User: The target is single-stranded DNA-binding protein from Pedobacter, possibly just one domain of it.

Target sequence: MERVKNSVRLTGYAGADPVIVHFASEKKLARLSLGVHEFYKNSLGEAVDQTQWFQLIFWNQKVELVEGVVKKGSALRVEGKLSVQSFTDKNGEQRYLTEIVVNELEMVDKYQL

Starting binder: GKPMKTIFLKLTEDRSLVAEDGTVLAKSNGDDIDELILLYAFNIYVDREKVPEFRNADFIIKVSTGKEYIVKIEGNIISIEEVKQ

The two are predicted to dock like this:
Amino acid sequence: MERVKNSVRLTGYAGADPVIVHFASEKKLARLSLGVHEFYKNSLGEAVDQTQWFQLIFWNQKVELVEGVVKKGSALRVEGKLSVQSFTDKNGEQRYLTEIVVNELEMVDKYQL
Amino acid sequence: GKPMKTIFLKLTEDRSLVAEDGTVLAKSNGDDIDELILLYAFNIYVDREKVPEFRNADFIIKVSTGKEYIVKIEGNIISIEEVKQ
């Protein structure tokens, strides 16, 4: 049985057109923000609708999943893994940046959002 | 045409690109400096809306390793070319 160590699946919408970076040695990067709606009731019973934003990263051949296909507002389902970068800011405090390295992407029906 | 802005970056031993003020701009889990430059070029793209002198500029990135890169931005496409000696 294969063990899953790092897997994320999200369904949402593209917050903007993808940003594409081309390096002359054929290395490529695409970045895309994904908005995921969440609904819940708070402690007062009030409906809350909020959007959580995730940064998606596409390396090399994966850039083809978005280039010329995905636009602002596209409804998407993605599968990938979490990548947590850590760094020390100018105040000496440890900071974390979480991104999703995408393995698969599927266009979905906007009624599924 | 466009003005050319020069950016100086330090590559640390833990494979981070840091700005002159010590702020970490990009970090990779691998050894590939090209990936770090790709990530940093995206950061230039994002920040250009907040920094007026970046809006209509191209960039030369000079890294402490001696490598230099030209970054050109056209719309949502960023092109990077390593400067040969």
């Amino acid at each position: 049985m294969e063990r899953v160590k790092n897997s994320v699946r999200l369904t949402g919408y593209a917050g903007a057109d993808p940003v594409i970076v081309h390096f002359a040695s054929e290395k490529k990067l695409a970045r895309l923000s994904l908005g995921v709606h969440e609904f819940y009731k708070n402690s007062l019973g009030e409906a809350v609708d909020q959007t959580q934003w995730f940064q998606l990263i596409f390396w090399n051949q994966k850039v083809e999943l978005v280039e010329g296909v995905v636009k602002k507002g596209s409804a998407l389902r993605v599968e990938g893994k979490l990548s947590v970068q850590s760094f020390t800011d100018k105040n000496g405090e440890q900071r974390y940046l979480t991104e999703i390295v995408v393995n698969e992407l599927e266009m979905v029906d906007k009624y599924q959002l | 045409g466009k003005p050319m802005k020069t950016i100086f970056l330090k590559l640390t031993e833990d494979r981070s690109l840091v700005a002159e003020d010590g702020t970490v701009l990009a970090k990779s889990n691998g050894d590939d400096i090209d990936e770090l430059i790709l990530l940093y070029a995206f950061n230039i793209y994002v920040d250009r809306e907040k920094v007026p002198e970046f809006r209509n500029a191209d960039f030369i990135i000079k890294v402490s390793t001696g490598k230099e890169y030209i970054v050109k931005i056209e719309g949502n496409i960023i092109s990077i070319e390593e400067v040969k000696q």

Advisor: All structures and binding effects here are computed, not measured, and may be mistaken.

User: How does E35N alter the way the binder recognises the target?

Advisor: Predicted recognition is essentially unchanged. Glu35, in the binder's helix, rests against the target's Trp59, and the shorter, neutral asparagine does too, so the charge seems dispensable. The starting binder remains the working design.

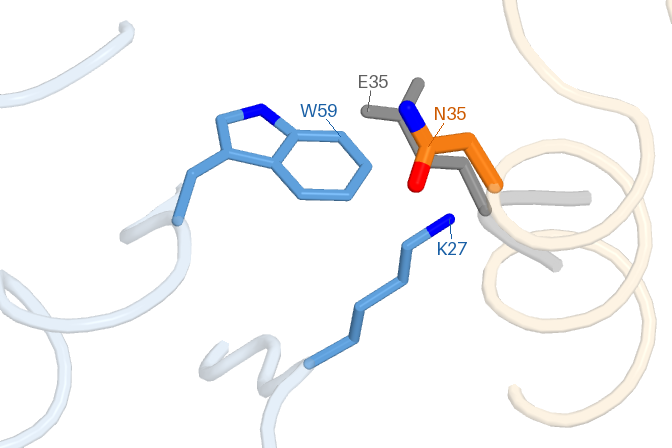
E35N near the target's Lys27 and Trp59, with the old side chain gray, the new one orange and target residues blue. In every panel, a dashed line is a polar contact in that particular model; the text follows the consensus of the predictions, so the two can differ.

User: How does the N76T variant compare with the working design in affinity?

Advisor: The two are closely matched in the predictions. The binder's loop residue Asn76 hydrogen-bonds to the backbone of the target's Pro18 and pairs backbone to backbone with Ile20. Threonine, also small and polar, keeps both bonds and adds contact with Val19, while the binder's Glu35 loses touch with Trp59. Asn76 stays.

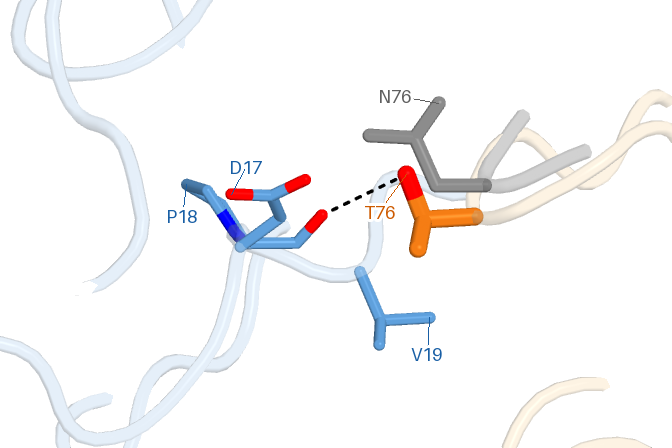
N76T with the target's Asp17, Pro18 and Val19.

User: Does D34A make this a weaker binder?

Advisor: No, computed binding is about the same. Asp34, in the binder's helix, lies against the target's Phe23 and Lys27 and forms a salt bridge with the lysine. Alanine keeps both contacts without the bridge, suggesting that this charge pair adds little. The change is not adopted.

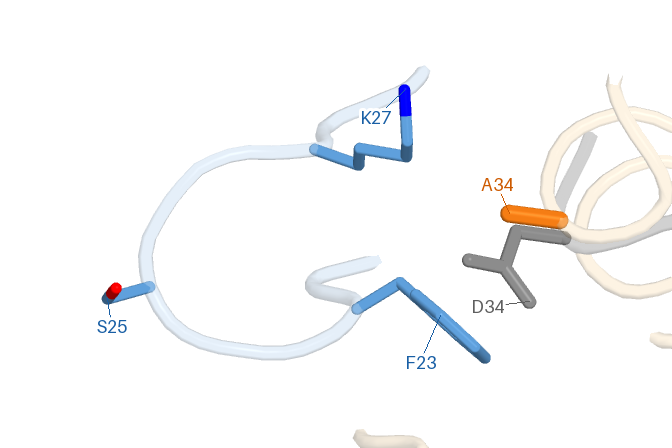
D34A with the target's Phe23, Ser25 and Lys27.

User: Would ordering T23V give me a better binder?

Advisor: No, the prediction is an equivalent one. The binder's Thr23, on its third strand, only grazes the target's Lys90. Valine swaps the hydroxyl for a methyl and sits against both Asp89 and Lys90, but nonpolar contact with charged residues probably offers little. Thr23 is retained.

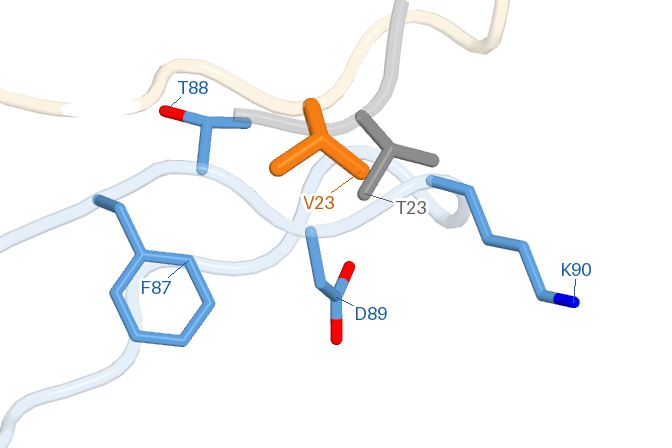
T23V with the target's Phe87, Thr88, Asp89 and Lys90.

User: Should L39I be avoided?

Advisor: Not necessarily; it is modelled as neutral. Leucine and isoleucine at this helix position both meet the target's Trp59, which seems to accept either hydrophobic shape. The binder's Ile37 also gains contact with the target's Phe23, without evident benefit. Leu39 stays.

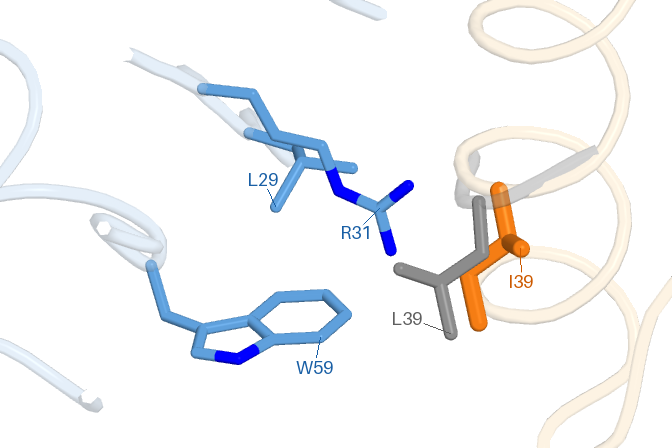
L39I with the target's Leu29, Arg31 and Trp59.

User: What does S79F do to recognition?

Advisor: It makes little predicted difference. Ser79, on the binder's sixth strand, just brushes the target's His22. Phenylalanine lies against that histidine, so there appears to be room for a ring but no reward for it. The working design keeps serine.

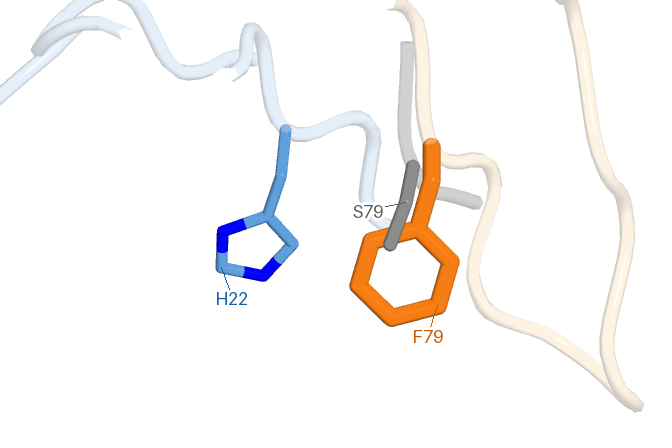
S79F with the target's His22.

User: How does I78Y measure up against the working design?

Advisor: It falls far short in predicted affinity. The binder's Ile78 pairs its backbone with the target's Ile20 and His22, joining the two proteins strand to strand, while its side chain presses on Val21. With tyrosine, no reliable bound arrangement emerges. The large ring may not fit where the backbones must come so close. Ile78 stays.

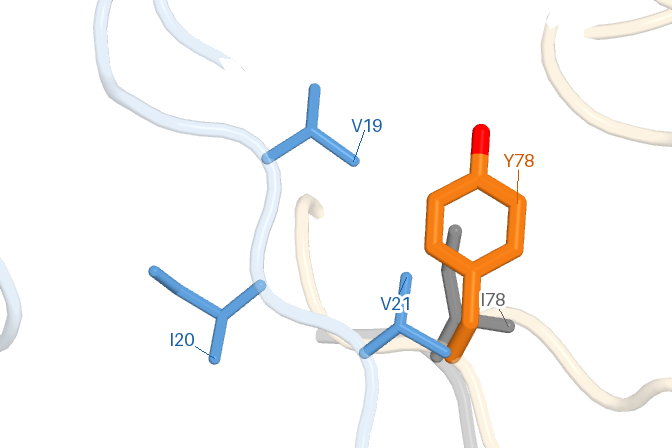
I78Y with the target's Val19, Ile20 and Val21.

User: Does I78K weaken binding?

Advisor: Yes, it is predicted to be much weaker, and is dropped. The complex cannot be modelled with confidence. A long, charged lysine is probably a poor substitute for isoleucine against the target's nonpolar Val21, since burying a charge is costly.

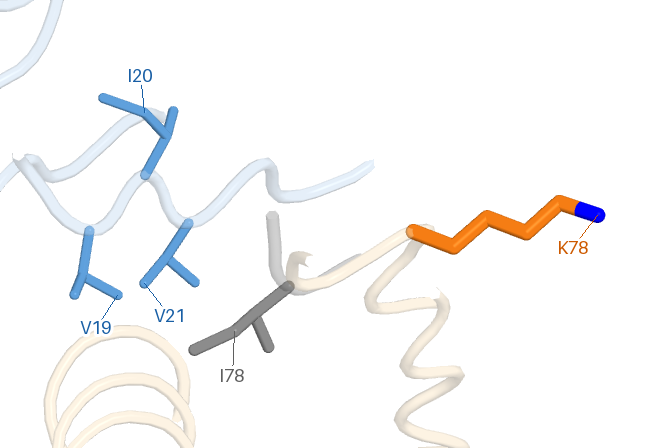
I78K laid onto the earlier design's pose, with the target's Val19, Ile20 and Val21.

User: Would N76I give me a better binder than I have now?

Advisor: No, a far worse one is expected, so it is set aside. How it would sit on the target is uncertain. Isoleucine has no polar group to offer the backbone of the target's Pro18, as asparagine and threonine do, and its extra bulk may crowd the site.

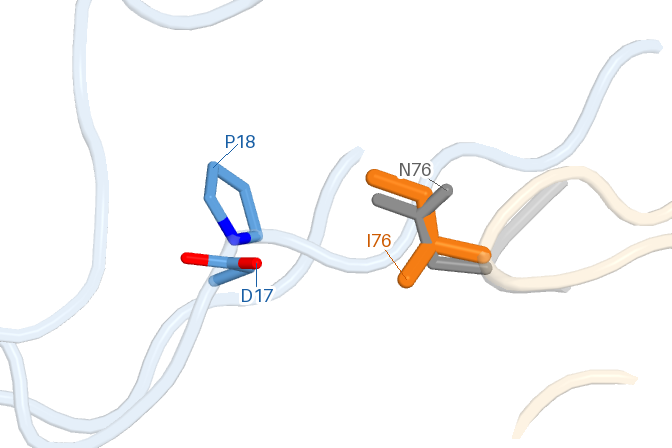
N76I with the target's Asp17 and Pro18.

User: Is S79P a change to avoid?

Advisor: Yes, predicted binding drops sharply, with no dependable placement on the target. Serine's faint contact with the target's His22 hardly explains that. Proline lacks a backbone NH and restricts the chain, so it probably distorts the binder's pairing strand between Ile78 and Ile80, whose backbones both bond to the target. Ser79 stays.

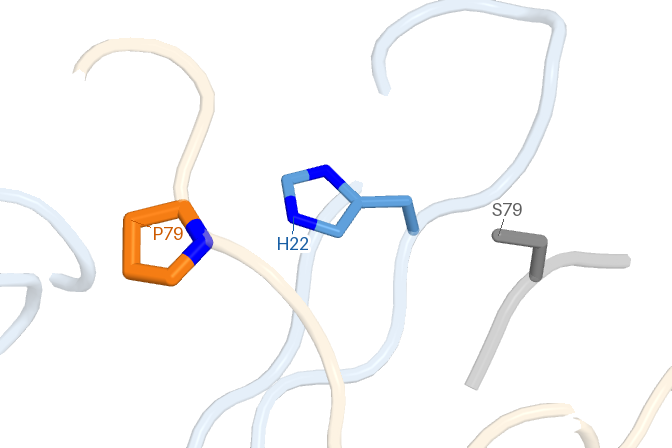
S79P laid onto the earlier design's pose, with the target's His22.

User: How does N76Y affect recognition?

Advisor: Predicted recognition worsens, and the bound geometry is unclear. Tyrosine carries a hydroxyl, but at the end of a large, rigid ring, probably too far out to replace asparagine's bond to the target's Pro18. The change is left out.

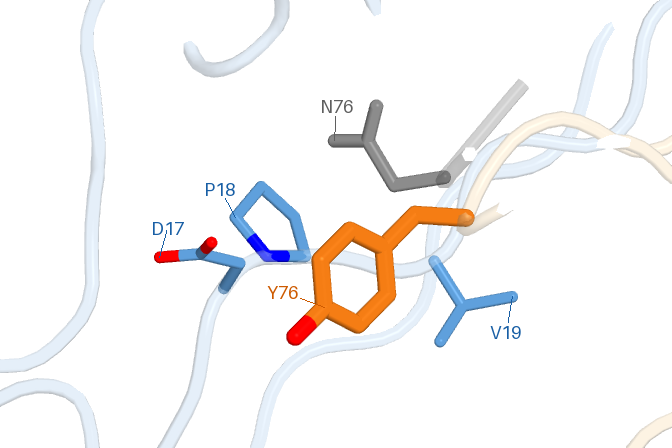
N76Y with the target's Asp17, Pro18 and Val19.

User: How does the F42Y variant compare in affinity?

Advisor: It outperforms the working design in the predictions and takes its place. Phe42, in the binder's helix, lies against the target's Val19 and Arg31, and tyrosine keeps both contacts. The binder's Leu38 also gains contact with the target's Lys28. The hydroxyl may suit the polar surroundings of the arginine, but no new hydrogen bond appears, so the contacts do not fully explain the gain.

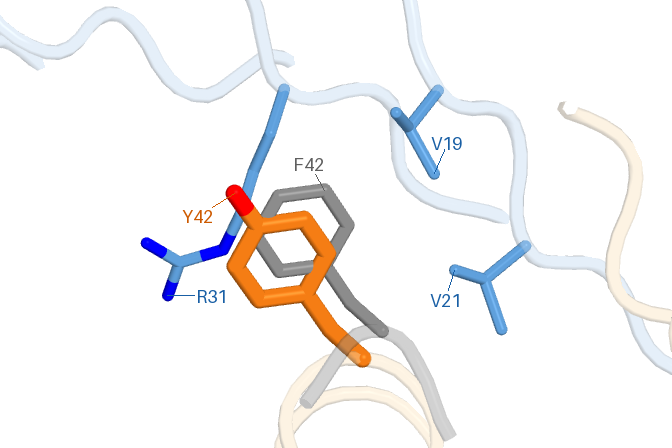
F42Y with the target's Val19, Val21 and Arg31.

User: With Tyr42 in place, does I78T make the binder weaker?

Advisor: Yes, far weaker by prediction, with no trustworthy model of the complex. Threonine is compact and, like isoleucine, branches next to the backbone, but it would bring a hydroxyl to the target's Val21. That suggests the site needs a nonpolar side chain as well as a good fit. Ile78 remains.

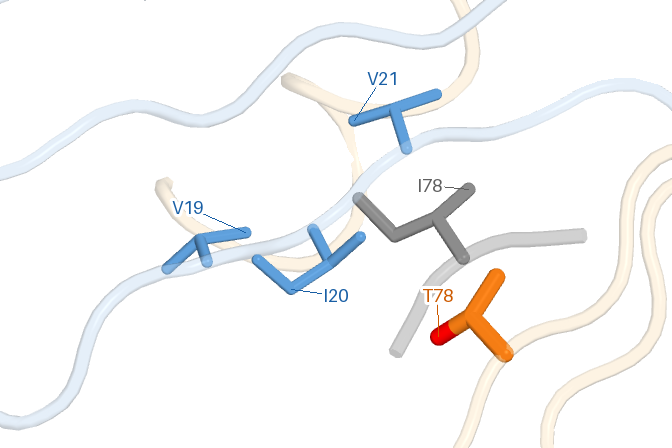
I78T laid onto the earlier design's pose, with the target's Val19, Ile20 and Val21.

User: Would I be better off ordering I78H?

Advisor: No, it is expected to bind far worse and is not kept. Its position on the target is unresolved. Histidine's polar ring probably matches the target's Val21 less well than isoleucine does, in both shape and chemistry.

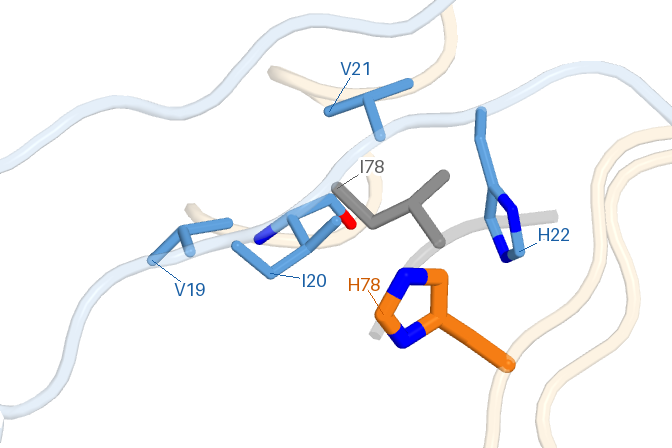
I78H laid onto the earlier design's pose, with the target's Val19, Ile20, Val21 and His22.

User: Should N76Q be avoided?

Advisor: Yes, computed binding drops. In the current working design, Asn76 makes only its backbone bond to the target's Ile20. Glutamine keeps this, touches Val19 and hydrogen-bonds to the backbone of Asp17, but the binder's Leu38 loses contact with the target's Leu29. The longer side chain may shift the binder's seating, and the added contacts evidently do not compensate. Asn76 stays.

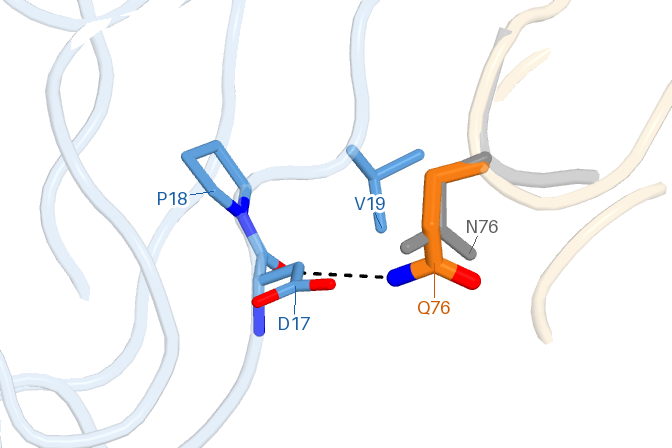
N76Q with the target's Asp17, Pro18 and Val19.

User: How does I78V alter recognition?

Advisor: Predicted recognition improves greatly, and this variant becomes the working design. Valine keeps isoleucine's backbone bonds to the target's Ile20 and His22 and its contact with Val21, and the binder's Tyr42 now reaches Val21 too. Being one carbon smaller but still nonpolar, valine may let helix and strand close more snugly around that residue.

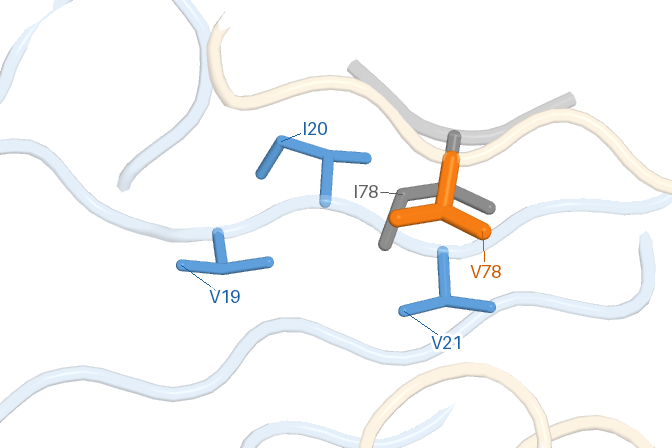
I78V with the target's Val19, Ile20 and Val21.

User: Which design is best overall, and what does this target want from a binder?

Advisor: The best carries F42Y and I78V. It is predicted to bind far better than the starting binder, with a confidently modelled interface.

Final binder: GKPMKTIFLKLTEDRSLVAEDGTVLAKSNGDDIDELILLYAYNIYVDREKVPEFRNADFIIKVSTGKEYIVKIEGNIVSIEEVKQ

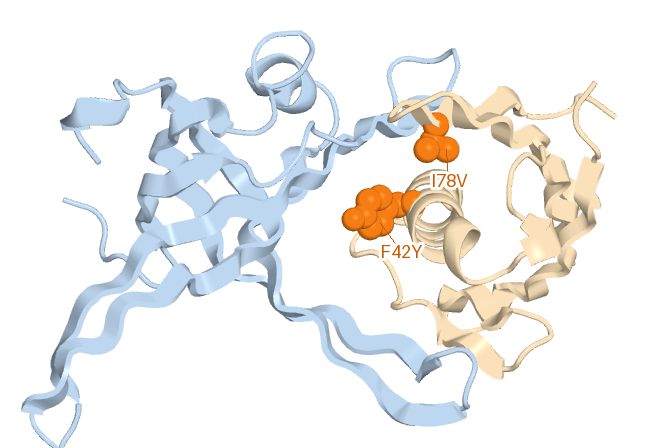
The final complex, with the target pale blue, the binder pale orange and the side chains that differ from the start as orange spheres.

The predictions favor a binder that pairs its backbone with the target's Ile20 and His22, through positions 76, 78 and 80, and covers the neighbouring hydrophobic surface. Binder Tyr42 and Tyr45 lie on the target's Val19, while Leu38 and Ile80 contact both Val21 and Phe23, and Leu39 meets Leu29 and Trp59. Of these covering residues, only positions 39 and 42 are varied here.

Binder position 78 is the most selective in the predictions. It favors a small, nonpolar side chain, valine above isoleucine, and disfavors polar, charged or aromatic ones. Position 76 favors a short polar residue, asparagine or threonine, over isoleucine, tyrosine or glutamine. Position 42 favors tyrosine over phenylalanine, and position 79 accepts serine or phenylalanine, but proline should be avoided. The changes at binder positions 23, 34, 35 and 39 are tolerated without predicted gain. Overall, the predictions favor an undistorted pairing strand and a close nonpolar fit around the target's Val21 over extra contacts at the margins.